Tuning a minibinder against an ArsR family regulator

The target is a DNA-binding transcriptional regulator of the ArsR family, from Pseudomonadota.

Target sequence: MTQLQVRRTEAANACIEVLDTAFFNALCEPVRVQLVRALVLQGEADIQTIAAGFKQDRSVISRHLQVLEKAGIVFSTKTGRHQIFQLNGPEIVERMEAMLRLMRTLVPICCPGR

Starting binder sequence: MSEEELKILELMQKMLKYFDEAEKNGIDPLVAWVGFLDMMEKEASDDKEYKKFFKNFPKFLKELLKELKK

Predicted complex (target, then binder):
């Protein structure tokens, strides 16, 4: 393997690690995409405010938010009795951009006829 | 290449076109990303197809990379 090939492989592996499964698994449930959208619209909110817009009960919404938090898509802070959730915008954008960079590398190579 | 793999590649091309246009038009990257996810949810034929894409997409990218190393 050439030195250039080694560096390309290492860069690709680093991009794949940034895209790794926690991020994609967190978004594999449509309700979690809907939660992300709600937080874009509201900015920040506690569980009661978020859950008011959903059919699922508060405990189900809380578990979905915890999955998003573990994946780095949301974060929360406590203010007294309330846990306030917000989007982790910089993390989301970084992960999206890593995915796009990898796709830009792969799509031209994987066209029909290759 | 399988029919499923061709569909994923076609979607990747559409994704790149979508995000390239959003960037050229000065759309906030976070807004563009969330809008794309909304489109994916609404256009999936069912929740099962939607879930399958998000679970398998990173694995597909890793497999393509392995093939390039050969």
């Amino acid at each position: 393997m050439t030195q250039l090939q080694v560096r390309r492989t290492e860069a690709a592996n680093a991009c794949i690690e940034v895209l790794d499964t926690a991020f994609f698994n967190a978004l594999c449930e449509p309700v979690r995409v809907q939660l992300v959208r709600a937080l874009v619209l509201q900015g920040e909110a506690d569980i009661q405010t978020i859950a008011a817009g959903f059919k699922q009960d508060r405990s189900v919404i809380s578990r979905h938010l915890q999955v998003l938090e573990k994946a780095g898509i949301v974060f929360s802070t406590k203010t007294g009795r309330h846990q306030i959730f917000q989007l982790n915008g910089p993390e989301i954008v970084e992960r999206m951009e890593a995915m796009l960079r990898l796709m830009r590398t792969l799509v031209p190579i994987c066209c029909p006829g290759r | 290449m399988s029919e499923e793999e061709l569909k994923i590649l076609e979607l990747m091309q559409k994704m790149l076109k979508y995000f390239d246009e959003a960037e050229k038009n000065g759309i906030d990257p976070l807004v563009a990303w969330v809008g794309f996810l909304d489109m994916m949810e609404k256009e999936a034929s069912d929740d099962k197809e939607y879930k399958k894409f998000f679970k398998n997409f990173p694995k597909f990218l890793k497999e393509l990379l392995k093939e390039l190393k050969k």

All structures here are computer models, and every effect on binding is predicted from them rather than measured.

Does the P58F mutant at least match our first reference, the starting binder? Yes, it is predicted to match it. In the binder's third helix, proline rests against target F24. Phenylalanine keeps that contact and reaches target L19 and M99, but binder K62 and K69 lose packing elsewhere. The gains and losses may cancel, and P58 stays.

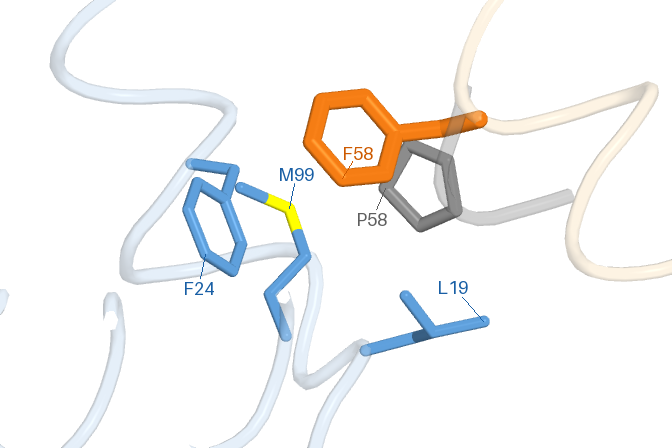
P58F beside target L19, F24 and M99, with the old side chain in gray, the new one in orange and target residues in blue. Only one of the repeated predictions is pictured each time, with dashes for its possible hydrogen bonds; a bond that most other predictions lack is treated as absent in the text.

Does L68I reduce binding? No, predicted binding holds. Near the end of the third helix, leucine and isoleucine both lie against target I109. The position seems indifferent to where the side chain branches, and the reference is unchanged.

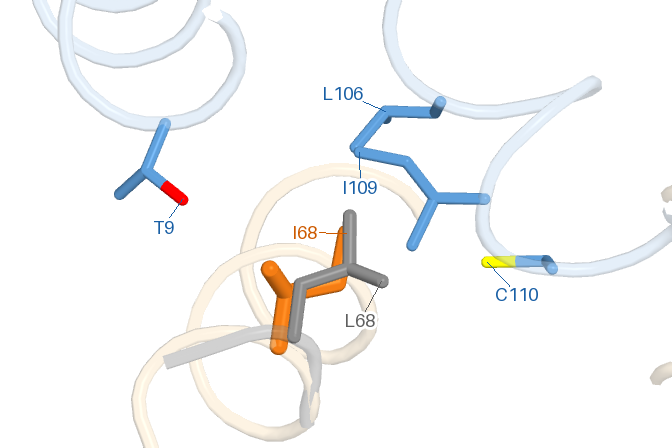
L68I with target T9, L106, I109 and C110.

Is the W33F mutant predicted to bind more strongly? Yes, it appears to. In the second helix, tryptophan sits in a hydrophobic pocket formed by target F23, L27, V36, I92 and M96. Phenylalanine keeps all but V36 in this model, and binder E23 gains a salt bridge to target R104. The smaller ring may let the binder settle more comfortably. W33F becomes the reference.

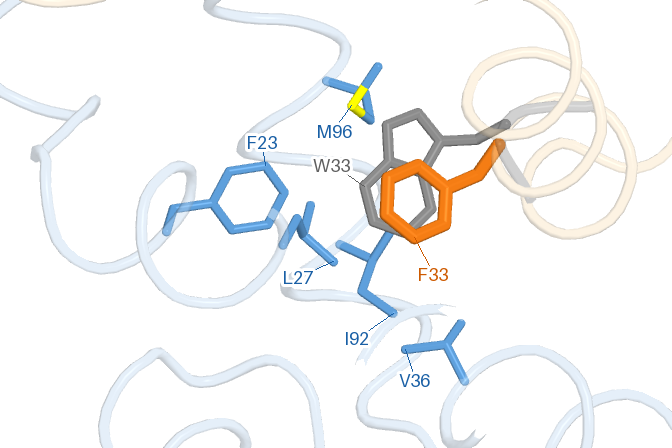
W33F among target F23, L27, V36, I92 and M96.

Does P58H make the binder stick better? Yes, it improves predicted binding. In the current reference, proline touches target T21 and F24. Histidine keeps both and adds a hydrogen bond to the backbone of target L19, while some packing shifts elsewhere. That bond, which neither proline nor phenylalanine can make with its side chain, is a plausible source of the gain. P58H is carried forward.

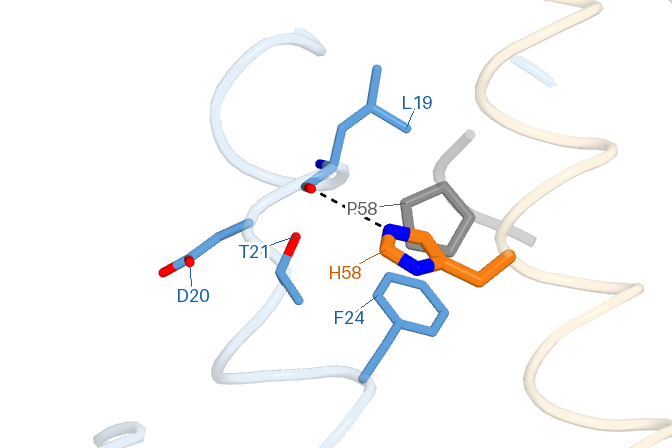
P58H with target L19, D20, T21 and F24.

Would D38E be expected to raise or lower binding? Neither; it likely leaves binding unchanged. Both acids form a salt bridge from the second helix to target R37, so the extra length seems to add nothing. D38 stays.

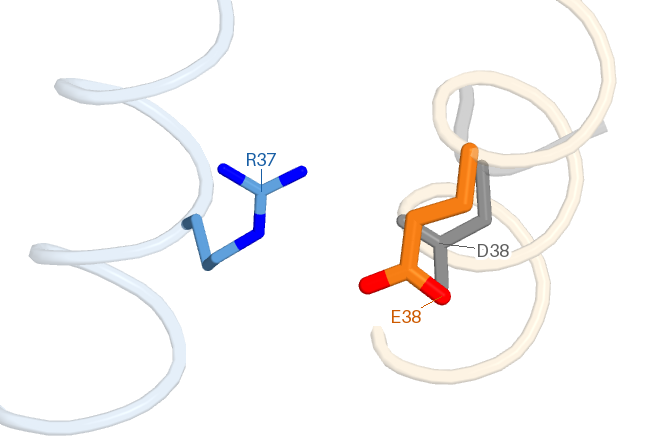
D38E and target R37.

Is the L9W/F54H mutant at least as good as the reference? No, it is predicted to fall short. In the first helix, L9 only grazes target V107 and C111, whereas tryptophan packs against those and C110 and hydrogen bonds to the V107 backbone. In the third helix, F54 covers target F24, L27 and C28, and histidine gives up L27. Binder F36 and F57 also lose target M99. A polar ring may suit that greasy patch poorly, but the effects of the two changes cannot be separated. Neither is kept.

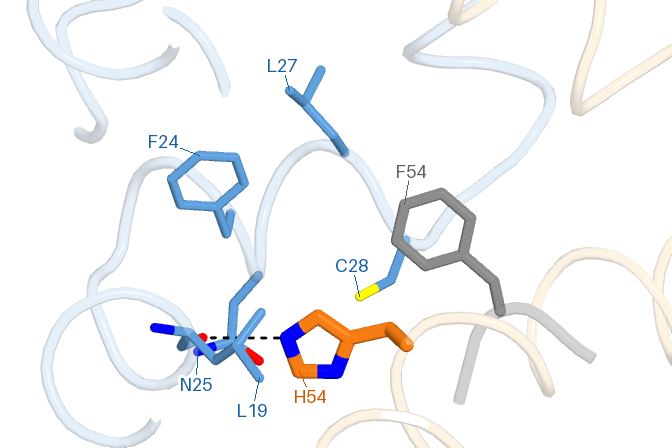
F54H with target L19, F24, N25, L27 and C28.

Does L64F reduce binding? Yes, the prediction is that it does. This third-helix leucine lies on target L102 and L106. Phenylalanine keeps both and adds I109, while binder M12 loses target V107. The bulkier ring may nudge the first helix out of place, though the contacts alone do not settle it. L64 stays.

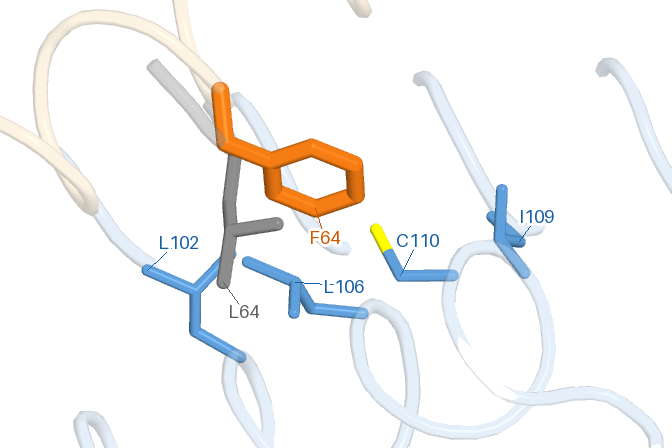
L64F with target L102, L106, I109 and C110.

Is the E41H mutant predicted to bind more strongly? No, it appears to bind far more weakly. In the reference, this second-helix glutamate forms a salt bridge with target R37. Histidine finds no lasting partner, and binder F33 slips off target V36, which it touches in the current reference. R37 seems to need a negative charge here, even with binder D38 close by. The change is dropped.

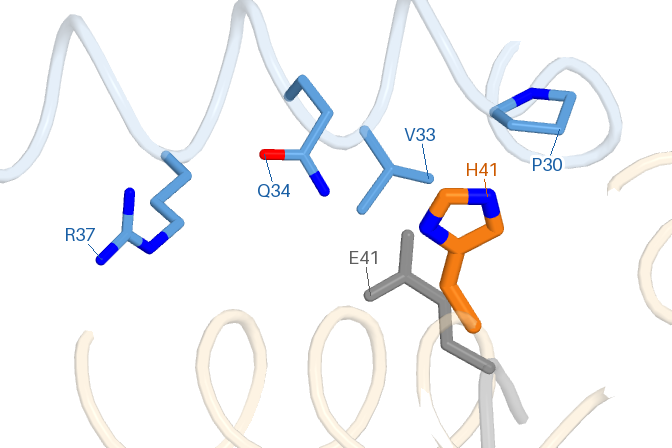
E41H with target P30, V33, Q34 and R37.

Does M12Y help the binder hold on? No, it makes predicted binding much worse. Methionine reaches from the first helix to target M103 and V107, and tyrosine retains only M103. Binder L30, F33 and F36 each lose a contact too, suggesting that a rigid ring in place of a flexible chain disturbs the wider fit. M12 stays.

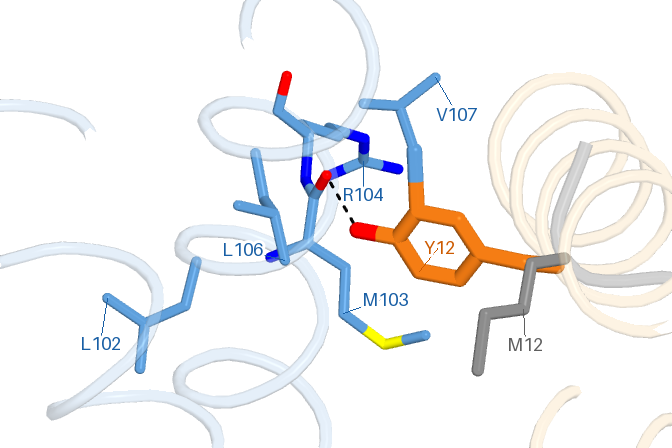
M12Y with target L102, M103, R104, L106 and V107.

Relative to the reference, should L30F raise or lower binding? Most likely lower it, and by a lot. Early in the second helix, leucine nestles against target L87, G89 and I92. Phenylalanine touches only G89, and binder F33 loses target F23. The ring probably cannot fit where leucine does, so L30 is retained.

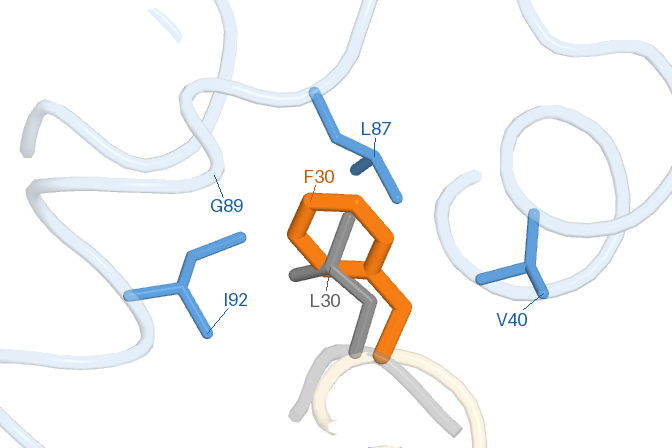
L30F with target V40, L87, G89 and I92.

Does the F54P mutant measure up to the reference? No, the model has it falling short. Of phenylalanine's partners, target F24, L27 and C28, proline keeps only C28. Nearby contacts rearrange, and binder H58 loses its hydrogen bond to target L19. Proline lacks the backbone NH that a helix relies on, so it may distort this stretch. It is not kept.

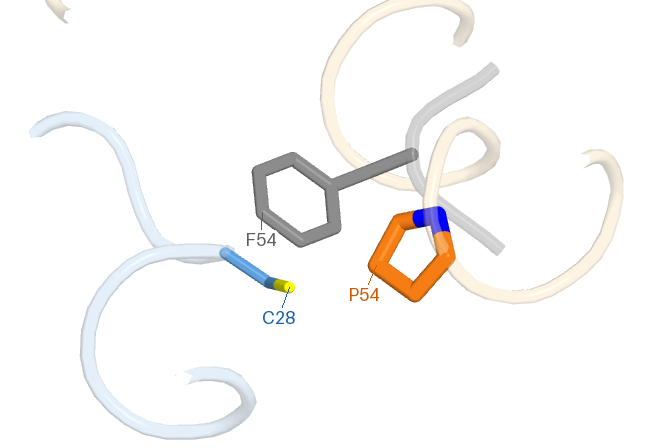
F54P and target C28, with the old binder laid onto the new pose.

Does Q13K weaken binding? No, it is expected to hold. This first-helix glutamine touches target V107 and R114 and hydrogen bonds to the backbones of target C111 and R114. Lysine keeps only the V107 contact, which suggests that those bonds to the target's tail contribute little. Q13 stays.

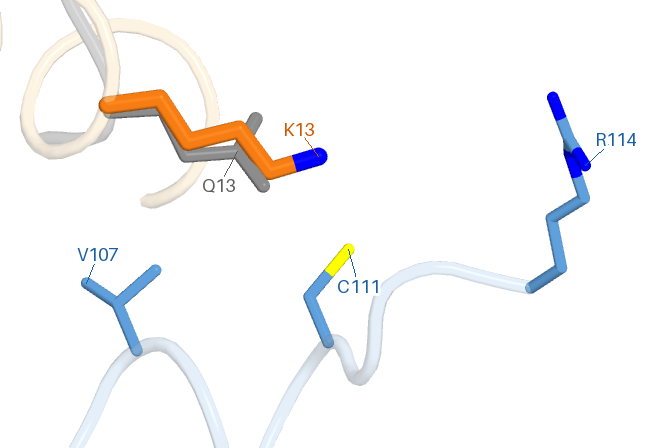
Q13K with target V107, C111 and R114.

Is the L64A mutant predicted to bind more tightly? No, it appears comparable. Alanine still touches target L106 but gives up L102, while binder L68 picks up target T105. Together with L64F, this suggests the position tolerates a smaller side chain better than a larger one. The reference is unchanged.

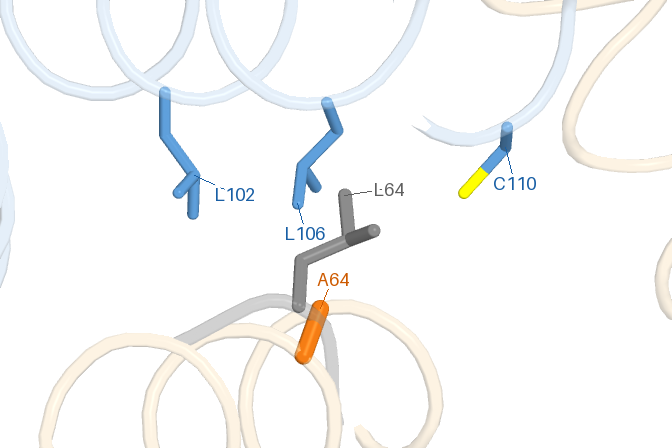
L64A with target L102, L106 and C110.

Does G35T/F54V make the binder stick better? Yes, predicted binding improves. Position 35, in the second helix, has no stable target contact as either glycine or threonine. Valine at 54 keeps target F24 and C28 but lets go of L27, and binder L30 loses target G89. These contacts do not explain the gain. Replacing glycine might steady the helix, or a compact hydrophobic residue might suit position 54, but neither change is tested alone. Both enter the reference.

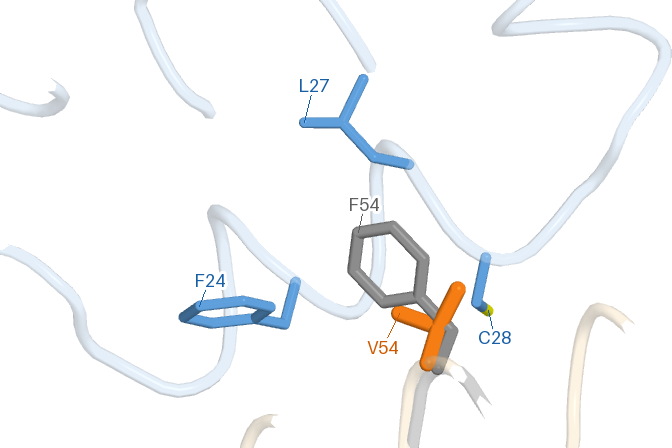
F54V with target F24, L27 and C28.

Would L30V be expected to raise or lower binding? Lower it, most likely. Leucine packs against target L87 and I92, whereas the shorter valine only brushes target V40, L87 and G89. With both a larger and a smaller residue faring worse, this site appears to favor leucine's reach and shape. L30 stays.

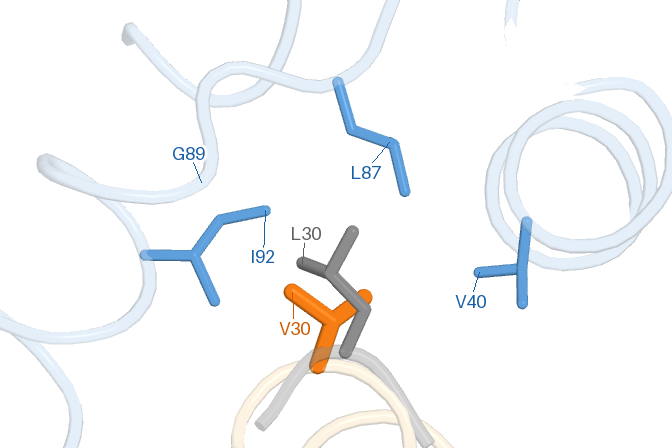
L30V with target V40, L87, G89 and I92.

Does the H58L mutant clear the bar set by the reference? No, it is predicted to fall far short. Leucine keeps target F24 but loses T21 and the hydrogen bond to the L19 backbone, and contacts shift along the other helices. This supports the idea that histidine's polar ring supplies something hydrophobic packing cannot. H58 is retained.

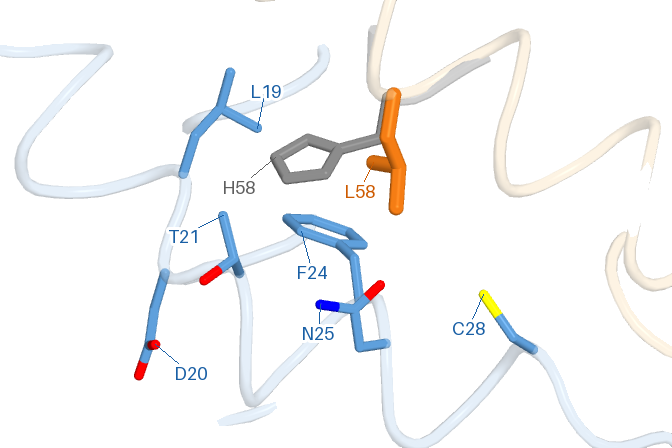
H58L with target L19, D20, T21, F24, N25 and C28.

Does L68V reduce binding? No, it holds in the prediction. Leucine now rests on target L106, and valine does the same. As with isoleucine, a modest aliphatic side chain seems sufficient, and the reference stays as it is.

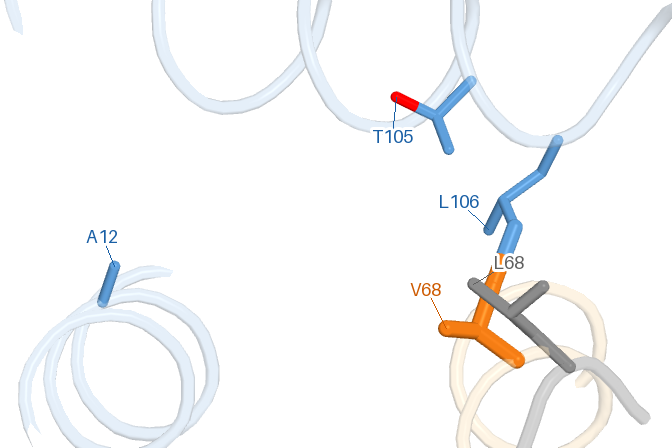
L68V with target A12, T105 and L106.

The best design overall is W33F/G35T/F54V/P58H. It is predicted to bind far better than the starting binder, and its modelled interface is a confident one.

Final binder sequence: MSEEELKILELMQKMLKYFDEAEKNGIDPLVAFVTFLDMMEKEASDDKEYKKFVKNFHKFLKELLKELKK

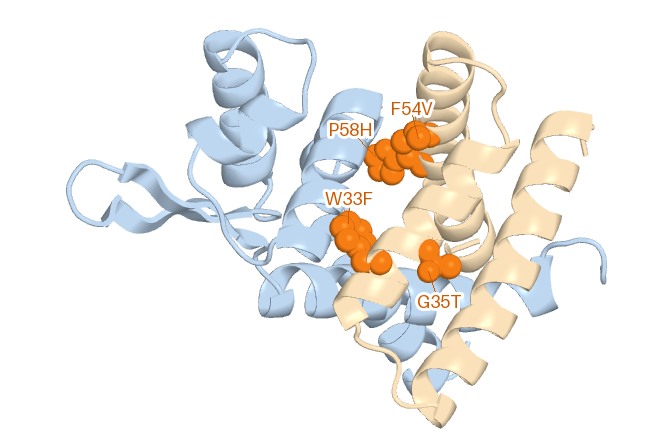
The whole final complex, with the target in pale blue, the binder in pale orange and the side chains that differ from the start as orange spheres.

For this target, the predictions favor a broad hydrophobic surface of carefully sized side chains. On the binder, that means phenylalanine rather than tryptophan at 33 for the pocket around target F23, L27, I92 and M96, leucine at 30 against target L87 and I92, and methionine at 12 against target M103 and V107. Valine at 54 sits on target F24 and C28, though its support comes only in combination with T35.

The predictions also favor polar partners in specific places: histidine at binder 58 to hydrogen bond with the backbone of target L19, and glutamate at binder 41 to pair with target R37. Either acid serves at binder 38. Binder D20 and E23 pair with target R104 in the final model, but are never varied.

The models argue against aromatic rings at binder positions 12, 30 and 64, valine at 30, proline at 54, and giving up the charge at 41 or the hydrogen bond at 58. They allow more freedom at 13 and 68, and room for a smaller residue at 64. Extra contacts do not reliably improve predicted binding; fit and chemistry at the sensitive positions appear to matter more.